# Substitutions in a minibinder against a DUF6948 protein

An exposed β-strand surface poses a mixed chemical problem: backbone groups need hydrogen-bond partners, nonpolar side chains favor burial, and the charged groups among them resist losing their water. A 73-residue minibinder faced such a site on a DUF6948 domain-containing protein from Chitinophagaceae. All structures and binding effects here were computed, not measured, and may be mistaken.

Target sequence: MATQKLFEKDKFYIIRADKAGMFMGKIDFVNGSQIGVRSLRRLYYWKGALDATQLAKCGVSQPKSCKFSEQLDDTDLSVINNLIEFHPMTDDAIKSINSVPAWKN

Starting binder: EYRLIADGEAYTRKSLEAMPGMTPHMLRTMEQMMRAARNRDYDRFFELMEEARNDPEFRNFSGLPDFLFFPAR

Here is the predicted structure of the unmutated complex.
Amino acid sequence: MATQKLFEKDKFYIIRADKAGMFMGKIDFVNGSQIGVRSLRRLYYWKGALDATQLAKCGVSQPKSCKFSEQLDDTDLSVINNLIEFHPMTDDAIKSINSVPAWKN
Amino acid sequence: EYRLIADGEAYTRKSLEAMPGMTPHMLRTMEQMMRAARNRDYDRFFELMEEARNDPEFRNFSGLPDFLFFPAR
Repeated sequence: MATQKLFEKDKFYIIRADKAGMFMGKIDFVNGSQIGVRSLRRLYYWKGALDATQLAKCGVSQPKSCKFSEQLDDTDLSVINNLIEFHPMTDDAIKSINSVPAWKN
Repeated sequence: EYRLIADGEAYTRKSLEAMPGMTPHMLRTMEQMMRAARNRDYDRFFELMEEARNDPEFRNFSGLPDFLFFPAR
């Protein structure tokens, strides 16, 4: 199988998938609409960003109002289907989103 | 010790072994996929996934997520 170079290895991305939702993580592969992700963080709810693009560029302006999962270990591969888009995160966006503690229900 | 996360569910050797209807062949294939994923050997990972897609045991088994083997469905 030929792998197209659509992403930089070990770089964090905002990832949006149709049914699965919004995520942050490092991309290991893209295979059609299927994406393999490491160090995954699920963004259940965010406040202070309009969409995936603003999340990737600026992060969140209201981190205390956000509900994000704990980040998975880098050894865990997460396979997400129905990929819509992914965007490289700026350092500022990474710092912003990393400031959000894991949501514990 | 290896796990694969698909559609929000974590699959380990133990959880796979416990599934009703899991055959030894299916278990070996899933273990090889999990090992390939841990080693980031994605050529092997997709080779195994394609083998599973074409295998009647996997196609008739309902305990694994369809998106792993049939991503457009």

In the starting model, binder Ile5 paired its backbone with target Leu77 and Val79, while the binder's second and third helices met target side chains including Phe29, Arg38 and Leu77. Each variant was compared with its parent sequence, the best design up to that point.

## Phe46→Met + Leu68→Met

Phe46→Met + Leu68→Met brought a large predicted loss in complex formation. Binder Phe46, in the third helix, had rested against target Phe29 and Asn31, and loop residue Leu68 against target Val79. With flexible methionines in both places, the binder could not be placed reliably. Neither substitution could be blamed individually, and both were dropped.

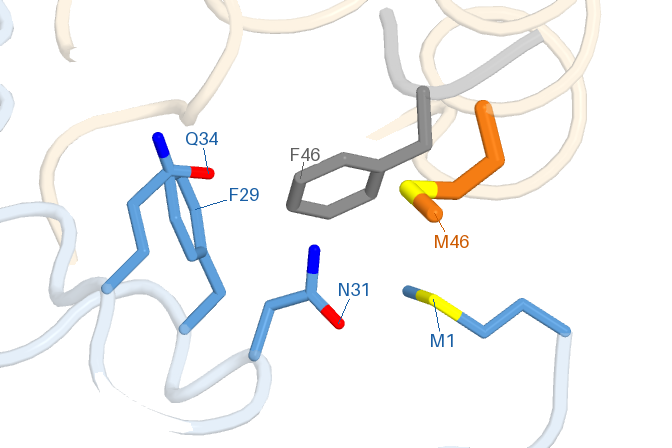
Phe46→Met laid onto the parent's pose, with the old side chain gray, the new one orange, and target Met1, Phe29, Asn31 and Gln34 blue. Dashes in these pictures mark polar contacts in a single prediction; only those that persist from model to model count as bonds in the text.

## Phe46→His

With Phe46→His, the binder was predicted to underperform the parent sequence, which stayed. Histidine still met target Phe29 and Asn31, while binder Leu68 left target Val79 and binder Phe70 reached target Asn81. The smaller, more polar ring may have been a poorer partner for the target's phenylalanine.

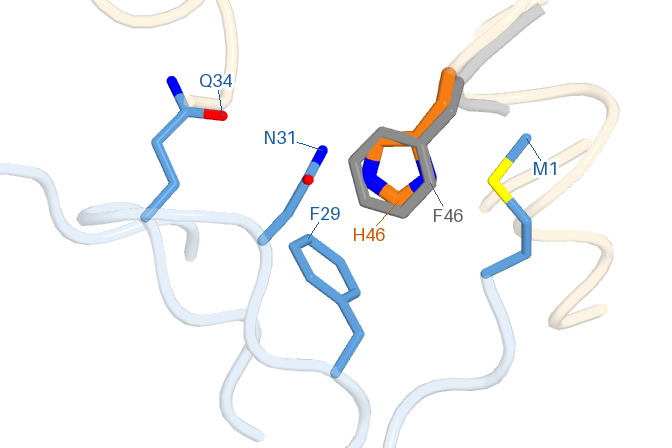
Phe46→His beside target Met1, Phe29, Asn31 and Gln34.

## Leu4→Arg

The Leu4→Arg variant sharply reduced predicted binding and was set aside. Leu4, on the binder's first strand, had lain against target Leu77, and with arginine no dependable complex emerged. Putting a charge into this nonpolar contact was probably costly.

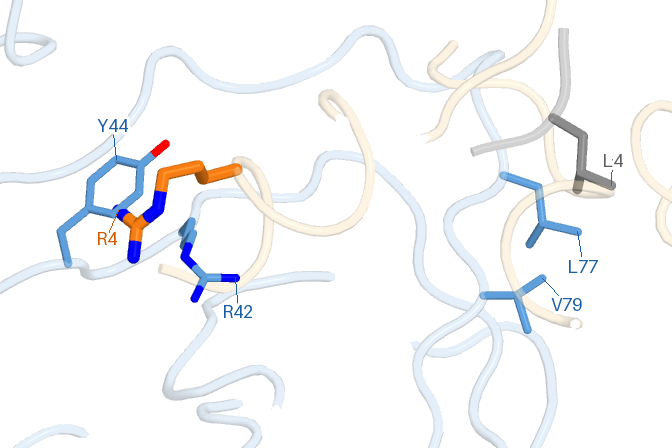
Leu4→Arg laid onto the parent's pose, with target Arg42, Tyr44, Leu77 and Val79.

## Tyr42→Phe

Tyr42→Phe read as a probable loss in predicted affinity. In the binder's third helix, Tyr42 had contacted target Asp28 and Phe29 and hydrogen-bonded to target Asp28 and Arg38. Phenylalanine kept the ring but left the binding geometry uncertain, suggesting that the hydroxyl, which can both donate and accept hydrogen bonds, helped anchor the helix. Tyrosine stayed.

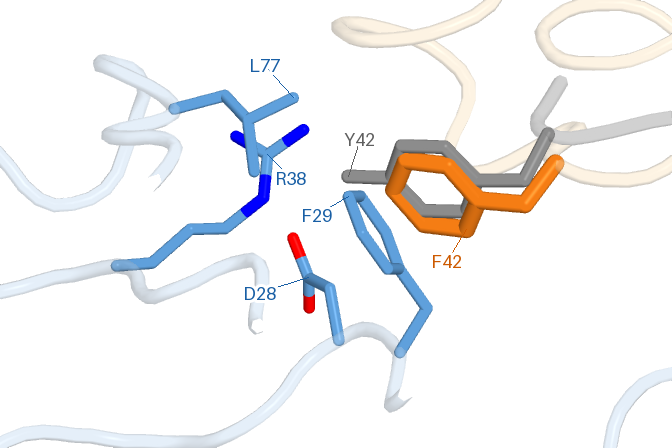
Tyr42→Phe with target Asp28, Phe29, Arg38 and Leu77.

## Ala37→Val

The computed effect of Ala37→Val on binding was a large reduction. Ala37, in the binder's second helix, had sat against target Leu77 with its backbone hydrogen-bonded to target Arg38. The valine variant had no reliable placement and was discarded. Its branched side chain may have crowded this close approach, and valine also suits helices less well.

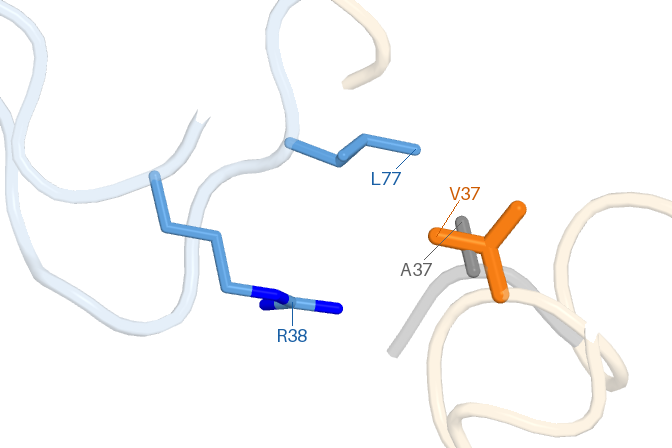
Ala37→Val near target Arg38 and Leu77.

## Ser62→Pro

Ser62→Pro brought a predicted gain in complex formation and entered the parent sequence. Neither residue at this binder loop position made lasting contact with the target, although binder Arg40 now leaned against target Arg38. Proline restricts backbone motion and might have steadied the loop, but no contact at position 62 explained the gain.

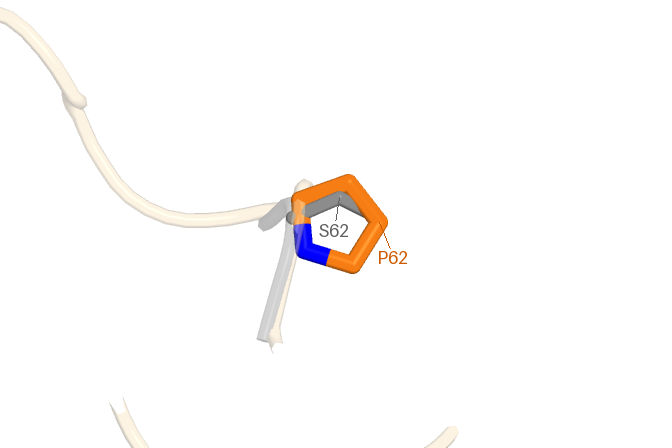
Ser62→Pro, with no target residue close enough to draw.

## Ala6→Ser + Asp66→Glu

With Ala6→Ser + Asp66→Glu, the binder was expected to fall far below the parent sequence. Ala6, on the binder's first strand, had only grazed target Val79, and binder loop residue Asp66 had no regular partner. These sparse contacts did not explain why the variant lacked a credible bound arrangement. It was not kept.

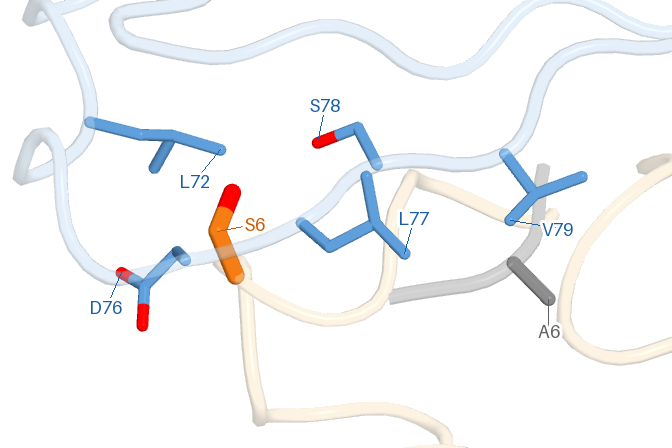
Ala6→Ser laid onto the parent's pose, with target Leu72 and Asp76 through Val79.

## Arg38→Leu + Phe67→Ala

The Arg38→Leu + Phe67→Ala variant greatly reduced modelled binding and was rejected. The binder's own Arg38, in its second helix, had no persistent target contact in this parent, while binder Phe67 hydrogen-bonded through its backbone to target Asn81. The variant's position was unresolved. Removing the ring might have unsettled the loop carrying that bond, though the substitutions were not separated.

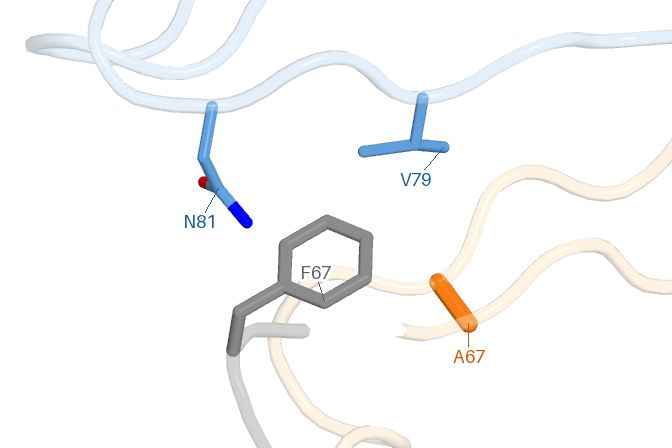
Phe67→Ala laid onto the parent's pose, with target Val79 and Asn81.

## Ala6→Glu + Tyr42→Leu

Ala6→Glu + Tyr42→Leu probably meant a large loss in affinity, according to the prediction. Binder Ala6 had brushed target Val79, and binder Tyr42 had bridged target Asp28 and Arg38. No trustworthy complex remained. Leucine's inability to form that bridge, the new charge on the strand, or both could have been responsible, and neither substitution was retained.

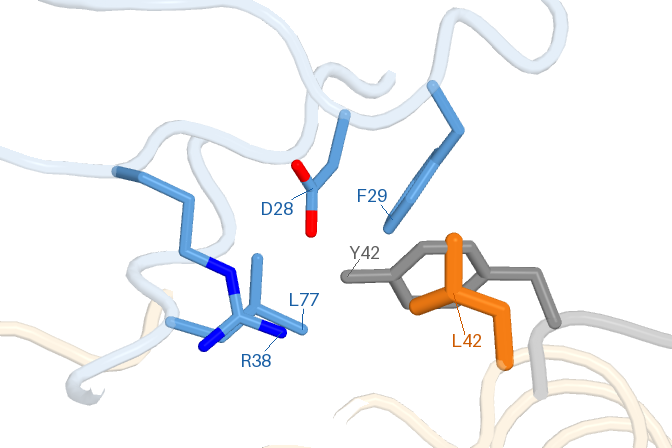
Tyr42→Leu with target Asp28, Phe29, Arg38 and Leu77.

## Ala37→Val + Arg38→Leu

The predicted effect of Ala37→Val + Arg38→Leu was a steep reduction in binding, so the parent sequence stood. The second helix's contacts through Ala37, with target Arg38 and Leu77, gave way to an uncertain arrangement. Valine alone had been very damaging earlier and might have sufficed here, so little could be learned about the leucine.

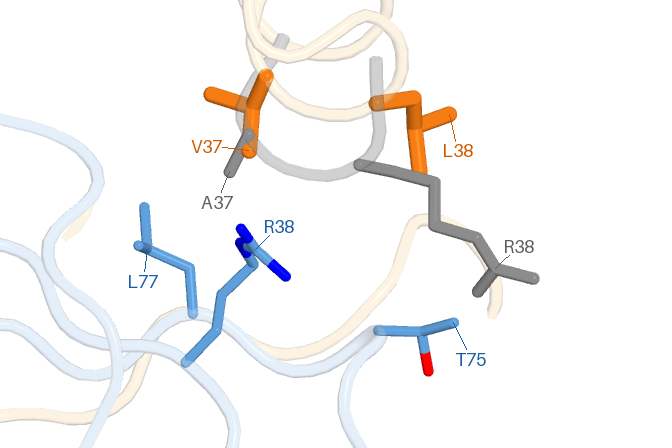
Binder Ala37→Val + Arg38→Leu facing target Arg38, Thr75 and Leu77.

## Phe46→Tyr + Phe67→Leu

Phe46→Tyr + Phe67→Leu produced a large computed loss in complex formation and was dropped. Binder Phe46 had covered target Phe29 and Asn31, and the backbone of binder Phe67 had bonded to target Asn81, but the variant could not be positioned with confidence. Added polarity at position 46 may have hurt, as with histidine, although the loop substitution could equally have done so.

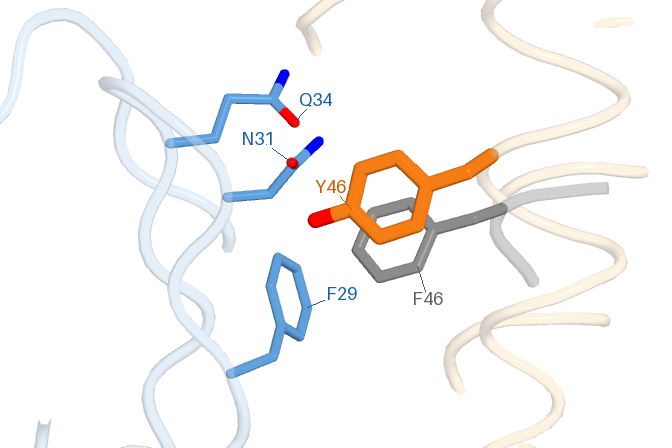
Phe46→Tyr beside target Phe29, Asn31 and Gln34.

## Ala72→Pro

With Ala72→Pro, the binder was predicted to track the parent sequence closely. Alanine, in the binder's terminal loop, had no consistent target contact, and proline only skimmed target Ser33 and Asn82. Such glancing contact apparently added little, and the parent stayed unchanged.

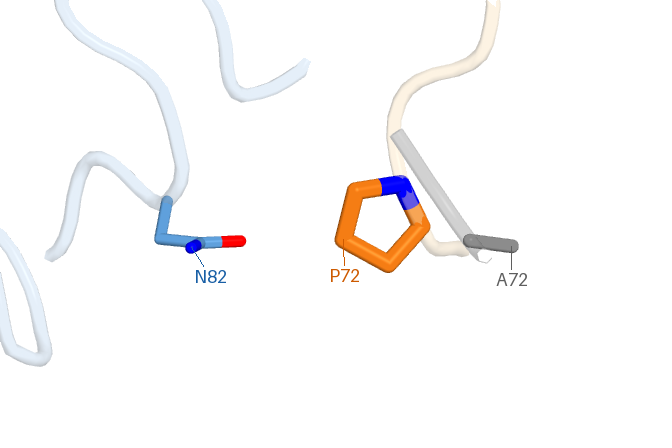
Ala72→Pro near target Asn82.

## Met49→Gln + Ala72→Pro

The Met49→Gln + Ala72→Pro variant improved predicted binding and became the parent sequence. Met49, in the binder's third helix, had scarcely reached target Gln34, whereas glutamine hydrogen-bonded to it. Binder Pro72 brushed target Ser33, Asn81 and Asn82. Since the proline alone had been neutral, the new amide pairing was the likelier source of the gain, though the two might have cooperated.

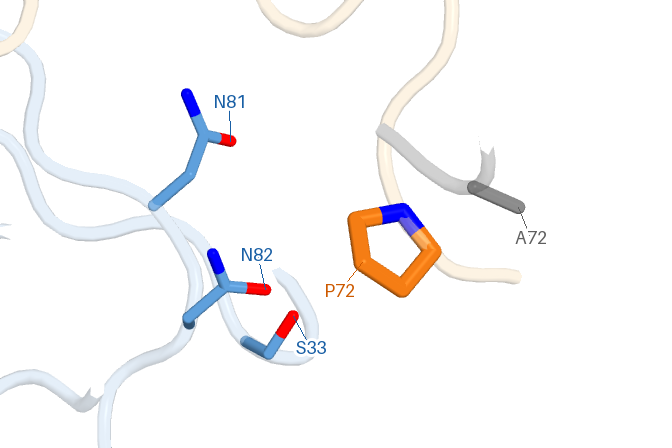
Ala72→Pro near target Ser33, Asn81 and Asn82, with the old binder laid onto the new pose.

## Ala6→Ser + Asp7→Gly

Ala6→Ser + Asp7→Gly appeared to make no real difference to computed affinity and was not adopted. Binder Ser6 gained a hydrogen bond to the backbone of target Val79, while Gly7, in the adjoining loop, lost the backbone pairing Asp7 had made there. Binder Asp66 gained a backbone bond to target Asn81, but binder Leu4 and Phe45 left target Leu77. These changes may have cancelled out.

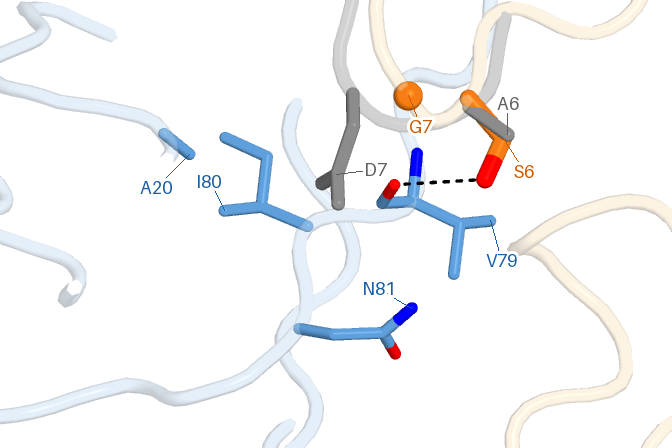
Ala6→Ser + Asp7→Gly with target Ala20, Val79, Ile80 and Asn81.

## Asp7→Gly + Phe69→Lys

The modelled effect of Asp7→Gly + Phe69→Lys on binding was an improvement, and both were carried forward. Binder position 7 again traded backbone pairing with target Val79 for a light touch. Binder loop residue Lys69 grazed target Gln34 and Asn81, where phenylalanine had made no stable contact.

Elsewhere, binder Tyr2 hydrogen-bonded to the backbone of target Thr75, and the backbone of binder Asp66 to target Asn81, while binder Phe45 left target Leu77. The benefit may therefore have been indirect, and neither substitution could be credited alone.

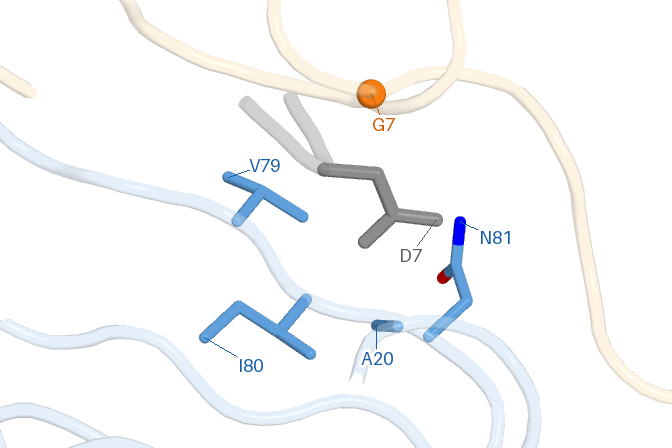
Asp7→Gly with target Ala20, Val79, Ile80 and Asn81.

## Ala6→Ser + Asp66→Glu, on the updated parent

Ala6→Ser + Asp66→Glu brought a predicted loss in complex formation and was discarded. Binder Ser6 hydrogen-bonded to the backbone of target Val79, and binder Glu66 added a bond to target Asn81 while keeping the backbone one. However, binder Tyr2 lost target Thr75, and binder Phe45 lost target Phe29. New hydrogen bonds must repay the cost of displacing water, and these apparently did not offset what was lost.

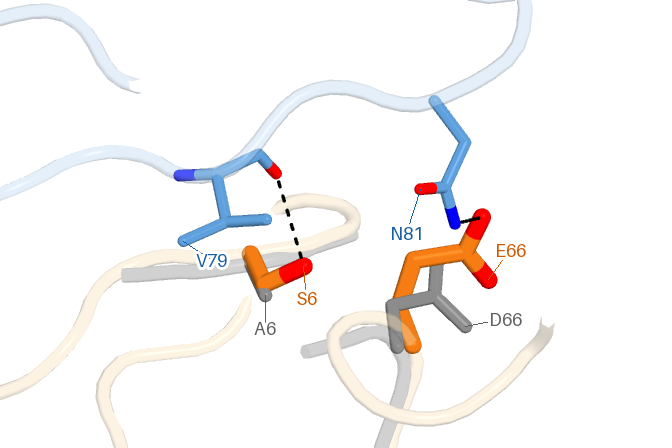
Ala6→Ser + Asp66→Glu beside target Val79 and Asn81.

## Tyr42→Phe + Gln49→Phe

With Tyr42→Phe + Gln49→Phe, the binder was expected to trail the parent sequence by a wide margin. Phenylalanine side chains could replace neither the hydrogen bonds from binder Tyr42 to target Asp28 and Arg38 nor that from binder Gln49 to target Gln34. Stripping these from the third helix plausibly explained the absence of a well-defined complex. The parent was retained.

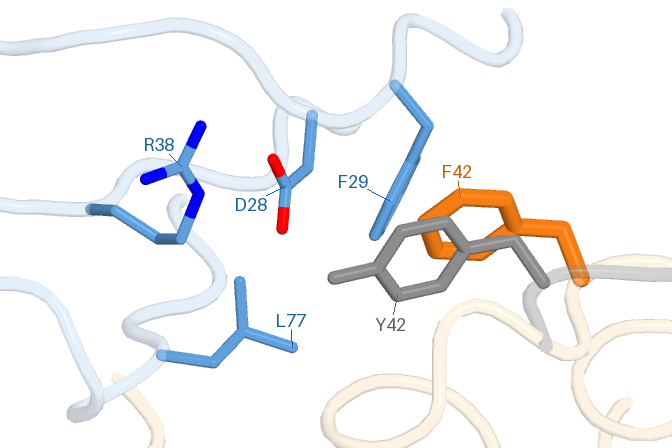
Tyr42→Phe among target Asp28, Phe29, Arg38 and Leu77.

## Arg53→Asn

The Arg53→Asn variant reduced predicted binding severely and was set aside. Neither residue, in the binder's third helix, held a target contact, yet the hydrogen bonds from binder Tyr2 to target Thr75 and from binder Asp66 to target Asn81 disappeared. Asparagine's poor fit to helices might have acted indirectly, but the contacts left the cause unclear.

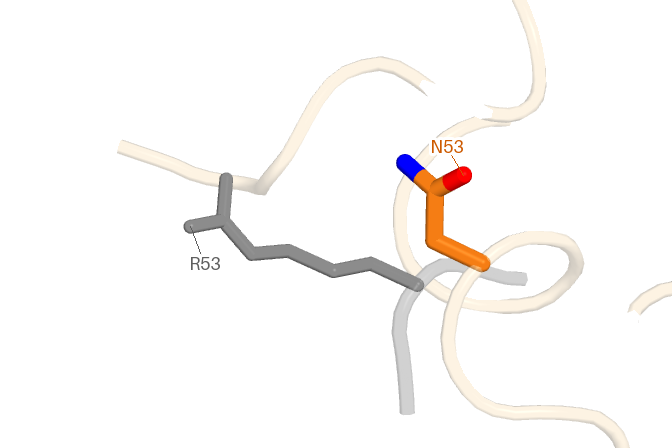
Arg53→Asn, with no target residue near enough to show.

## Leu4→Phe + Tyr42→Leu

Leu4→Phe + Tyr42→Leu read as a large loss in predicted affinity and was rejected. Binder position 4 moved from target Leu77 to Val79, and binder Leu42 kept only the contact with target Phe29. The binder shifted, with its Glu1 and Arg3 replacing Ile5 as backbone partners of target Leu77. Either the bulkier strand residue or the missing tyrosine could have encouraged this slip.

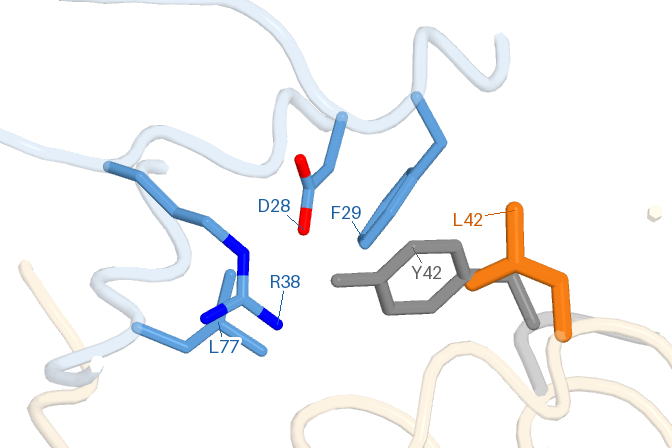
Tyr42→Leu near target Asp28, Phe29, Arg38 and Leu77.

## The resulting design and what this target wants

The best design carried Asp7→Gly + Met49→Gln + Ser62→Pro + Phe69→Lys + Ala72→Pro. It was predicted to bind far better than the starting binder, and its interface was modelled with confidence.

Final binder: EYRLIAGGEAYTRKSLEAMPGMTPHMLRTMEQMMRAARNRDYDRFFELQEEARNDPEFRNFPGLPDFLKFPPR

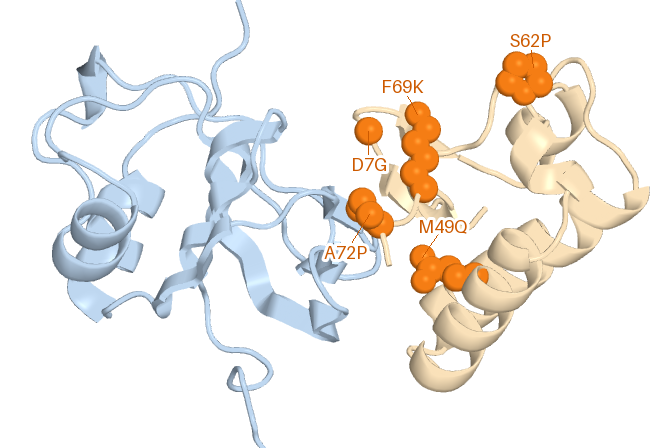
The final complex, with the target pale blue, the binder pale orange, and side chains that differ from the start as orange spheres.

The predictions favored a binder strand paired through Ile5 with target Leu77 and Val79, with nonpolar Leu4 and small Ala37 against target Leu77. Along the binder's third helix, they favored tyrosine at 42 to bridge target Asp28 and Arg38, phenylalanine at 46 against target Phe29, and probably glutamine at 49 for target Gln34. Away from direct contact, they preferred proline at binder position 62 and arginine at 53. Binder Phe45 also met target Phe29, and binder Arg3 and Arg40 formed salt bridges with target Asp76 and Asp74, respectively, though these binder positions, like Ile5, were never varied.

Within the binder, the predictions argued against arginine at 4, branched bulk at 37, removing the hydroxyl at 42, a more polar ring at 46 and asparagine at 53. Overall, they favored preserving the central contacts while adjusting their surroundings, and they did not reliably reward new hydrogen bonds when existing contacts were lost.